Scientist: The target is a methyltransferase family protein from Eggerthellaceae: MDVMGKPDTVLDLACGSLRFERFLPDAIAYAVDACDPLVEEAGGAGPNVRFQKLDIIRILLDGGDLTEAIEAPMCDAAVCFGFMHHVPGFDRRVAVLKALVDCVRPGGHVCVSFWQFMNNGKLAEKARCTTEAACAEIGLDQDVLEENDYLIGWQNAVGAYRYCHHFTNGEVEQLAQAVSDGACAVEFFNADGRTGDMNRYCVLRRL

The starting binder is a nanobody, numbered sequentially along its chain: EVQLVESGGGLVQAGGSLRLSCVASGIELDVDFGAWYRQPPGNERDWVATIILELIGYADSVKGRFTVSRDNAKNTLYLQMNSLEPEDTATYYCWDLKRKIWGQGTLVTVSS

A model of the two together, with the target as the first chain:
């Protein structure tokens, strides 16, 4: 956040329980998420938060225009944390980055996190095992999955899997390069988890 | 309070068809992360079909006869059951993968 300064307005795409808004109590936050109960569970939106319910994944799957769907003014900054691993396909991940860039003013900053769960040996082994089992159980050829795509098991229930994509540092750089006509990457760093490498962060500045 | 509601069950002769529906009360169902299960009389709940984003899978016993689908505008998950057999007799349940909740079920009875 140091690179971004203290923005007056911020877009929080896939905001979850509004944890990011607590770090910027003086900013107007435009918070977007598919689920209202997550916002309500967080004790409700503060007076400076404007929530929009939006199913981001459905828009991407349908080939819709995410920038047009977001009901926010051009903000000073935008963030998207804990979300990109649910977005299937490189082109759709680029579309999310493009929407974030389009929603900030020229010179504004975008900060995005990319989950790197395969950096943990136990999580990696579990993800490989559950993906193999899921593909066998649901009749899915494993070749349909892209590289670094996993199906993570949900409890002991057969058929209850969720899609997660692991991000390499190289893919994060490729994603940043894919939006380089509209924004430049100003910082990359790792953080979070016991070893500090569970997430890769990318900070972009809109040109 | 969020509850899943299945509908469309009933009595049908072997070879017939039924279409089951699943919606949520109180909030919109995420139709990109859903599953169908069934519980035959006196038996445990068995997996039938799953949707995870663009990935769709079926149990071997229903492949080619059952189709899962969704209506994004209505936030409804469907199970189309064709060429029904007496062995398909069960209470059918919808499962919401994100909220980990079951519906109340809808009974399907396939007669000879």
């Amino acid at each position: 956040m140091d690179v971004m300064g203290k923005p007056d307005t911020v877009l929080d795409l896939a905001c979850g329980s509004l944890r990011f808004e607590r770090f910027l109590p003086d900013a107007i936050a435009y918070a977007v998420d598919a689920c209202d109960p997550l916002v309500e569970e967080a004790g409700g939106a503060g007076p400076n938060v404007r929530f929009q319910k939006l199913d981001i994944i459905r828009i991407l799957l349908d080939g819709g225009d995410l920038t047009e769907a977001i009901e926010a003014p051009m903000c000073d900054a935008a963030v998207c944390f804990g979300f990109m691993h649910h977005v299937p396909g490189f082109d759709r991940r680029v579309a999310v980055l493009k929407a974030l860039v389009d929603c900030v003013r020229p010179g504004g900053h975008v900060c995005v996190s990319f989950w790197q769960f395969m950096n943990n040996g136990k999580l990696a082994e579990k993800a490989r095992c559950t993906t193999e089992a899921a593909c066998a159980e649901i009749g899915l050829d494993q070749d349909v999955l892209e590289e670094n795509d996993y199906l993570i098991g949900w409890q002991n229930a057969v058929g209850a899997y969720r899609y997660c994509h692991h991000f390499t540092n190289g893919e994060v750089e490729q994603l940043a390069q894919a939006v380089s006509d509209g924004a430049c990457a100003v910082e990359f760093f790792n953080a979070d988890g016991r070893t500090g490498d569970m997430n890769r962060y990318c900070v972009l500045r809109r040109l | 309070e969020v509850q899943l509601v299945e509908s469309g069950g009933g009595l049908v002769q072997a070879g017939g068809s039924l279409r089951l529906s699943c919606v949520a009360s109180g909030i919109e169902l995420d139709v990109d992360f859903g599953a169908w299960y069934r519980q035959p009389p006196g038996n445990e709940r068995d997996w039938v079909a799953t949707i995870i984003l663009e990935l769709i899978g079926y149990a071997d016993s229903v492949k080619g006869r059952f189709t899962v689908s969704r209506d994004n505008a209505k936030n409804t998950l469907y199970l189309q059951m064709n060429s029904l057999e007496p062995e398909d007799t069960a209470t059918y349940y919808c499962w919401d993968l994100k909220r980990k909740i079951w519906g109340q079920g809808t009974l399907v009875t396939v007669s000879s």

All structures and effects on binding here are computed estimates, untested by experiment.

Does G57P leave the binder's predicted affinity intact?

Colleague: No, predicted affinity drops. Gly57 in CDR2 only grazes the target's Ile138, and with proline there is no reliable pose. Proline restricts the backbone, so it may forbid a shape that glycine allows.

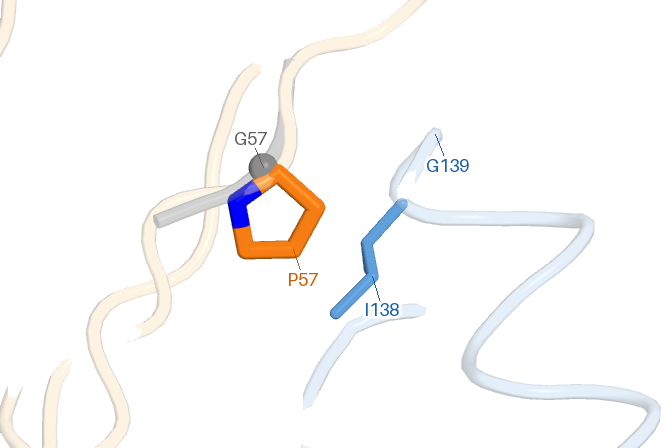
G57P overlaid on the earlier pose near target Ile138 and Gly139, with the old side chain gray, the new one orange and target residues blue. Dashes in these pictures mark polar contacts in a single prediction; the text counts only contacts that most of the models share.

Scientist: Is it true that G57R is predicted to bind more poorly than the starting design?

Colleague: Yes, it is, and again no dependable pose emerges. Two very different replacements both lose ground, which suggests that this spot beside the target's Ile138 needs glycine's small size or flexibility.

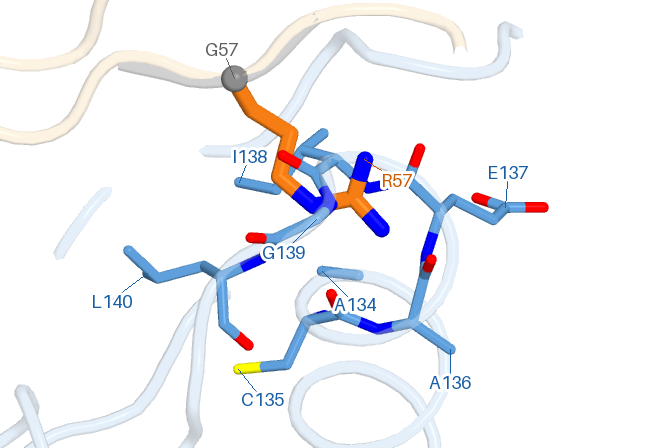
G57R overlaid on the earlier pose, beside target residues Ala134 through Leu140.

Scientist: Suppose someone swapped in E28D. Would that be an upgrade?

Colleague: No, the prediction is more of a wash. Glu28 in CDR1 forms a salt bridge with the target's Lys53, which the shorter aspartate hardly reaches. That bridge apparently contributes little.

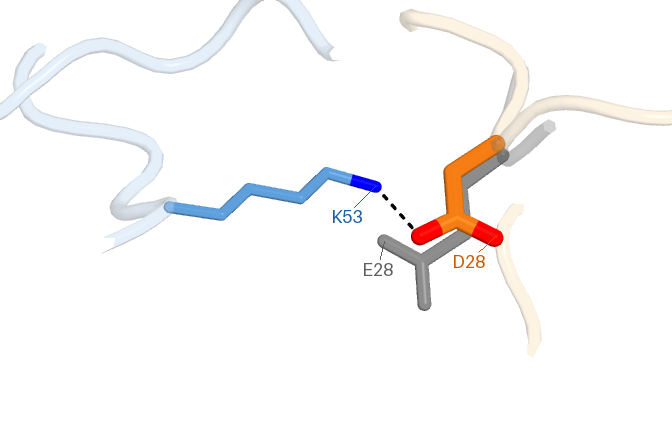
E28D with target Lys53.

Scientist: Does K100R bring about stronger binding?

Colleague: No, predicted binding matches the starting design, which remains the current lead. Lys100 in CDR3 rests against the target's Trp154 and Gln155. Arginine keeps the positive charge and the Trp154 contact, and losing Gln155 has no evident cost.

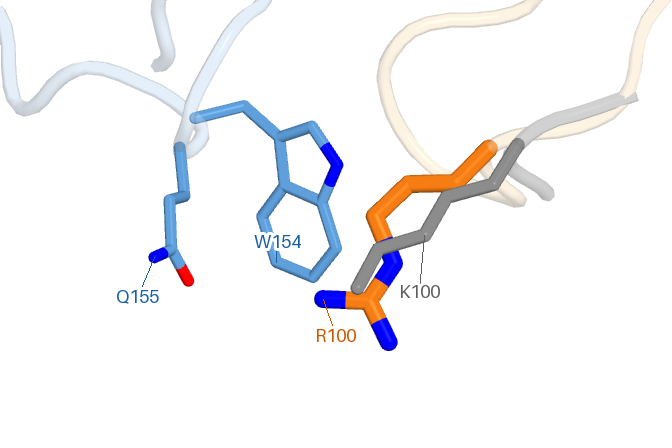
K100R with target Trp154 and Gln155.

Scientist: Does I56T raise, lower or preserve binding?

Colleague: It raises predicted binding and becomes the current lead. This CDR2 residue merely trades a glancing contact with the target's Ile138 for one with Leu140, so the explanation may lie elsewhere. The binder's Asp30 and Asp32 no longer sit near the target's like-charged Asp55, and Asp32 gains a salt bridge to the target's Arg162. The binder's Phe33 now meets the target's Ala160, while its Leu97 moves from Ala160 to Trp154. Relief of charge repulsion may help, though how threonine prompts it is unclear.

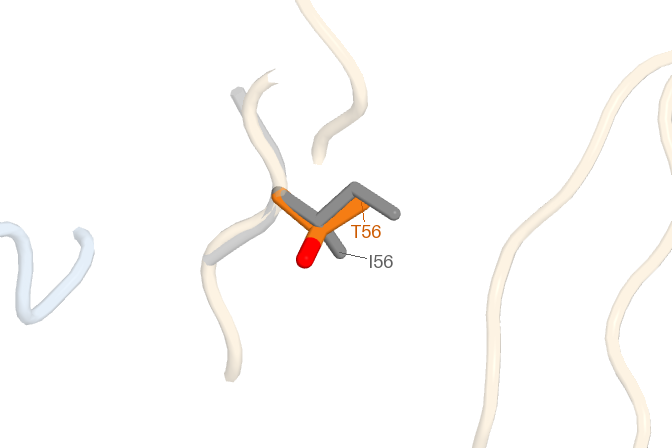
I56T, with no target residue close enough to be drawn.

Scientist: Would D32Y be preferred over the current lead?

Colleague: No, the current lead is predicted to bind far better. Tyrosine removes the CDR1 aspartate's salt bridge with the target's Arg162, and the variant has no credible pose. Either the lost charge or the bulky ring could be responsible.

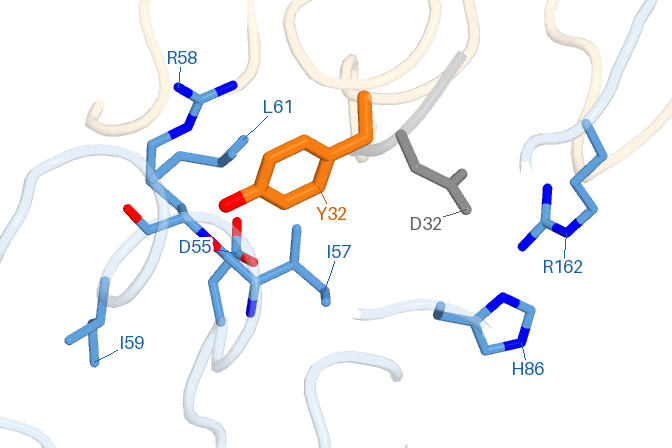
D32Y overlaid on the earlier pose, with target residues including Asp55, Arg58 and Arg162.

Scientist: Do L53A and L97G together leave affinity intact?

Colleague: No, predicted affinity falls sharply, with no trustworthy pose. Leu53 in CDR2 lies against the target's Pro88 and Tyr163, and Leu97 in CDR3 against its Trp154. Trimming both probably strips hydrophobic contact from two patches, but their shares of the loss cannot be separated.

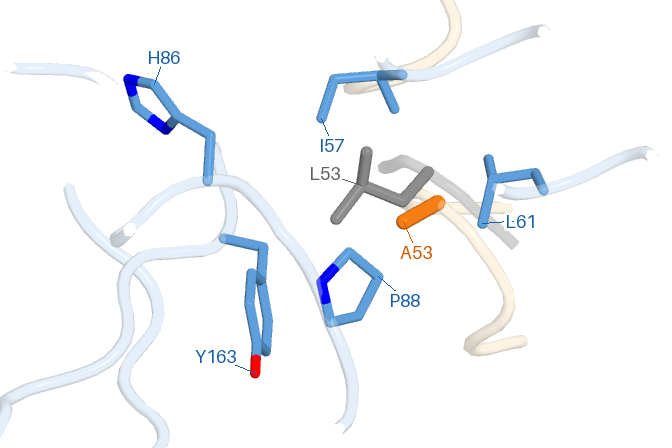
L53A with target Ile57, Leu61, His86, Pro88 and Tyr163.

Scientist: Am I right that V31F would bind more poorly than the current lead?

Colleague: Yes, much more poorly by prediction. Val31 in CDR1 just brushes the target's Asp55 and Arg58, and phenylalanine yields no convincing pose. A light contact need not mean spare room, and the ring may simply not fit.

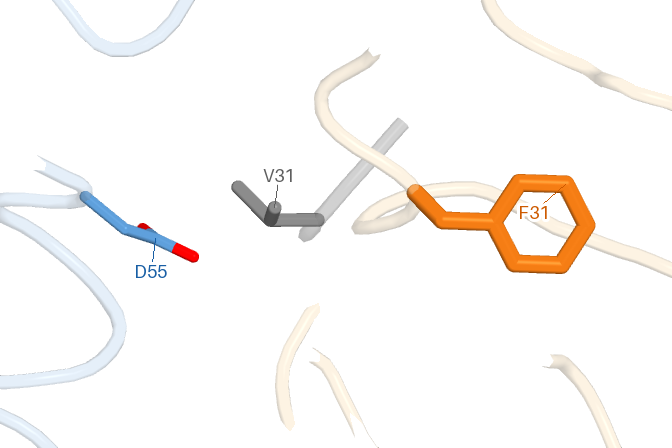
V31F overlaid on the earlier pose near target Asp55.

Scientist: Suppose we combine E28D and K100Q. Is that an upgrade?

Colleague: Yes, a predicted upgrade, and both mutations join I56T in the current lead. Neither Glu28 nor Lys100 holds a steady contact beforehand. Afterward, Asp28 sits near the target's like-charged Asp55, Gln100 skims its Trp154, and the binder's Asp32 loses its bridge to Arg162. These contacts don't explain the gain. E28D alone is neutral in the starting design, but that does not isolate either mutation here.

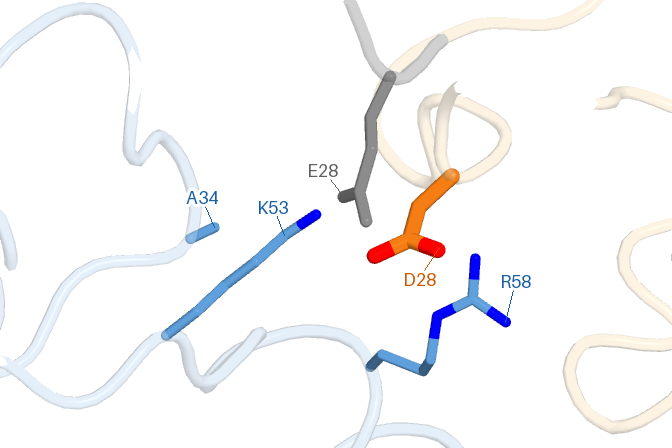
E28D with target Ala34, Lys53 and Arg58.

Scientist: Do W95G and L97I bring about stronger binding?

Colleague: No, predicted binding weakens. In CDR3, Trp95 covers the target's Ala157 and Ala160, whereas glycine makes no lasting contact, and residue 97 shifts from the target's Trp154 to Ala160. The binder's Asp32 regains its bridge to Arg162, but its Trp47 leaves the target's Val158 and Gly159, and its Thr50 loses a hydrogen bond to the Gly159 backbone. Removing the large ring plausibly loosens the hold on this loop, although isoleucine could contribute too.

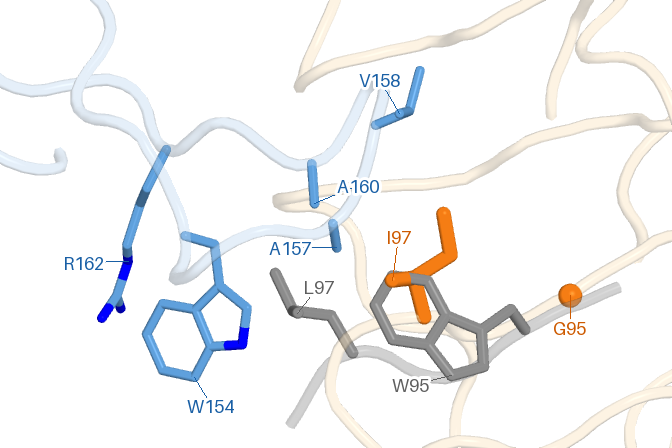
L97I and W95G with target Trp154, Ala157, Val158, Ala160 and Arg162.

Scientist: Does L97P raise, lower or preserve binding?

Colleague: It raises predicted binding and is carried into the current lead. Leucine contacts the target's Trp154, while proline settles on Ala160. The binder's Phe33 gains contacts with the target's Trp154 and Tyr161, and its Thr50 with Ile138. In exchange, framework Tyr37 loses its hydrogen bond to the target's Val158 backbone, and framework Trp47 leaves Val158 and Gly159. The compact, rigid proline may let Phe33 nestle among the target's aromatic rings.

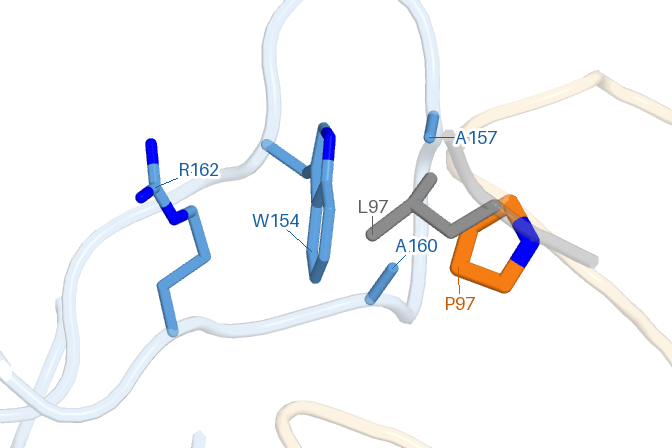
L97P with target Trp154, Ala157, Ala160 and Arg162.

Scientist: Would a variant with I52A and L55F be preferred over the current lead?

Colleague: No, it is predicted to bind far worse. In CDR2, Ile52 presses on the target's Leu151 and Tyr161, while alanine scarcely reaches Tyr161. Phe55 keeps leucine's contacts with the target's Leu140 and Val144 and adds Leu145 and Tyr163. The pose shifts, restoring the binder's Tyr37 and Trp47 contacts but separating its Thr50 from the target's Ile138. A hollow at 52, crowding at 55, or both may outweigh the added contacts.

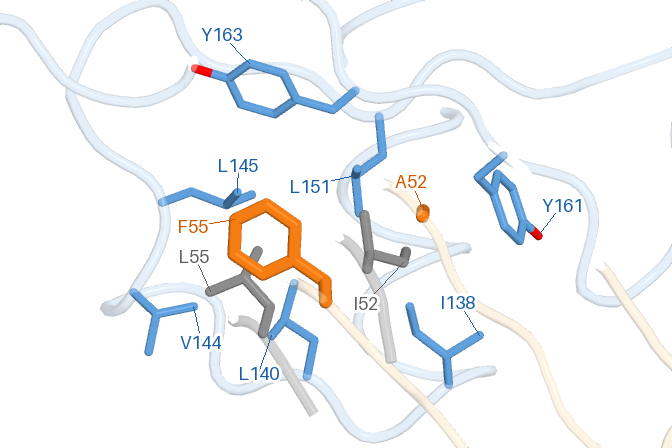
L55F and I52A with target residues including Leu140, Val144, Leu151, Tyr161 and Tyr163.

Scientist: Does Y58W leave affinity intact?

Colleague: Yes, predicted affinity holds, and the current lead stays. The backbone of Tyr58 in CDR2 hydrogen-bonds to the backbone of the target's Ile138. Tryptophan only lightly touches Ile138 and Gly139, so that bond seems dispensable here.

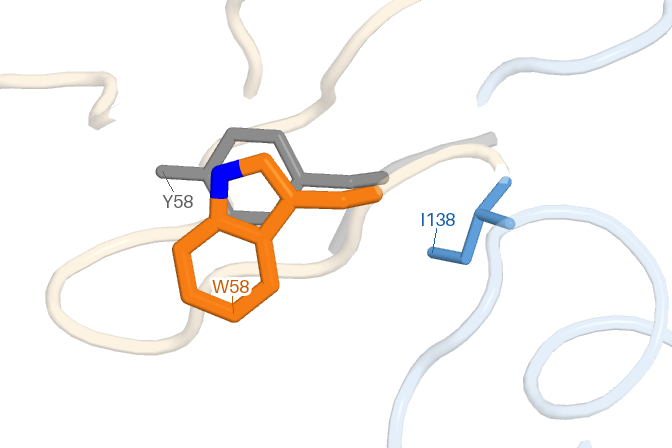
Y58W with target Ile138.

Scientist: Is it true that I52R would bind more poorly than the current lead?

Colleague: Yes, the predicted loss is large, and no reliable pose remains. Arginine puts a long, charged side chain where isoleucine meets the target's Leu151 and Tyr161. Together with the alanine-containing variant, this suggests that the patch favors a medium-sized hydrophobic residue.

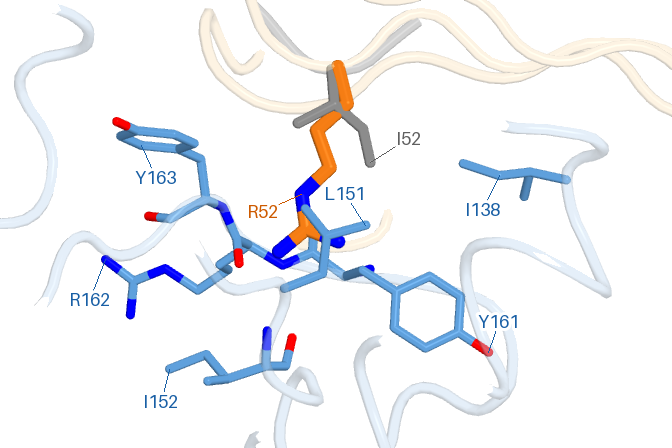
I52R overlaid on the earlier pose, with target residues including Leu151, Tyr161 and Tyr163.

Scientist: Suppose someone swapped in E54F and Y58F. Would that be an upgrade?

Colleague: No, a predicted downgrade. Glu54 in CDR2 touches the target's Leu61 and forms a salt bridge with Arg92. Phenylalanine keeps Leu61 and adds Pro88 and Tyr163, but cannot pair with the charge. Phe58 lacks the backbone bond to the target's Ile138. The pose also moves, creating some new contacts but pulling the binder's Val31 off the target's Ile57, Arg58 and Leu61. Since Y58W gives up the same backbone bond at no apparent cost, I suspect position 54, though neither mutation is isolated.

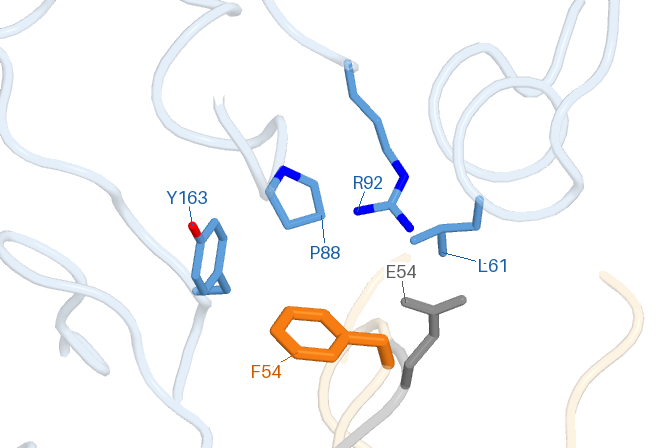
E54F with target Leu61, Pro88, Arg92 and Tyr163.

Scientist: Does D28W bring about stronger binding?

Colleague: No, predicted binding weakens greatly. In the current lead, Asp28 makes only faint contact with the target's Lys53, while tryptophan lies against its Cys35. That contact doesn't explain the loss, though a large hydrophobic ring may suit this position less than either acidic residue.

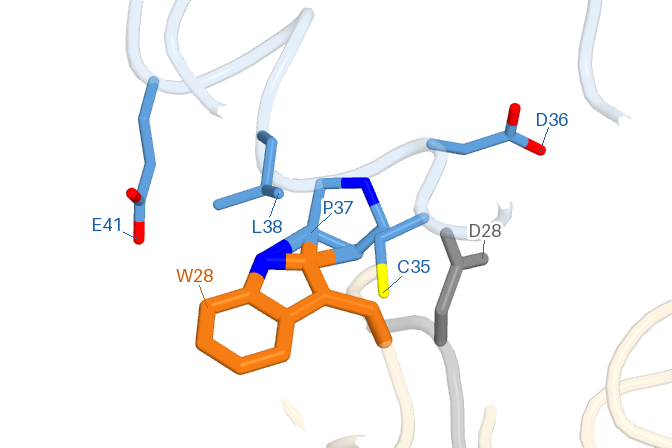
D28W with the old binder overlaid on the new pose, near target Cys35, Asp36, Pro37, Leu38 and Glu41.

Scientist: Which candidate is best overall?

Colleague: The one carrying E28D, I56T, L97P and K100Q. It is predicted to bind far better than the starting design, with moderate confidence in the modeled interface.

Its sequence is: EVQLVESGGGLVQAGGSLRLSCVASGIDLDVDFGAWYRQPPGNERDWVATIILELTGYADSVKGRFTVSRDNAKNTLYLQMNSLEPEDTATYYCWDPKRQIWGQGTLVTVSS

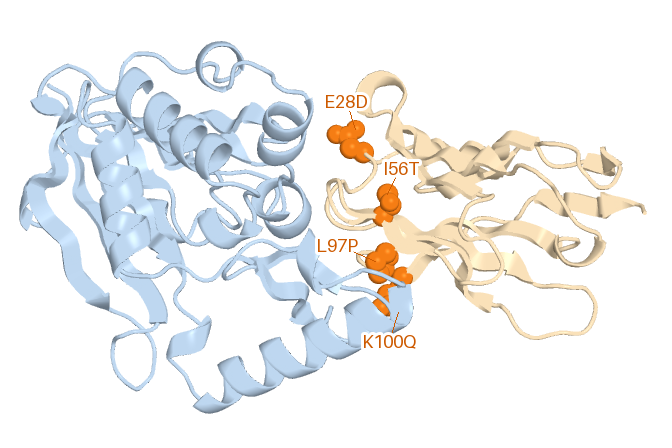
The whole final complex, with the target pale blue, the binder pale orange and side chains that differ from the start as orange spheres.

Scientist: What does this target want from a binder?

Colleague: The predictions favor a largely hydrophobic, closely fitted surface. In CDR2, that means aliphatic side chains: Ile52 on the target's Leu151 and Tyr161, Leu53 on its Leu61, Pro88 and Tyr163, and Leu55 on its Leu140 and Val144. Acidic Glu54 complements the target's Arg92. The target's stretch from Trp154 to Tyr161 takes the binder's aromatic Phe33 and Trp95 and compact Pro97, with Gln100 hydrogen-bonding to the target's Asn156 backbone. The binder's small Val31 fits against the target's Ile57, Arg58 and Leu61, and framework Trp47 covers the target's Glu137 and Ile138.

On the binder, the predictions also favor threonine at 56 and glycine at 57, and tolerate tyrosine or tryptophan at 58. They argue against bulky aromatics at 28, 31 and 32 and arginine at 52. On the weaker evidence of paired mutations, they also discourage shrinking 52, 53 or 95 and placing phenylalanine at 54 or 55.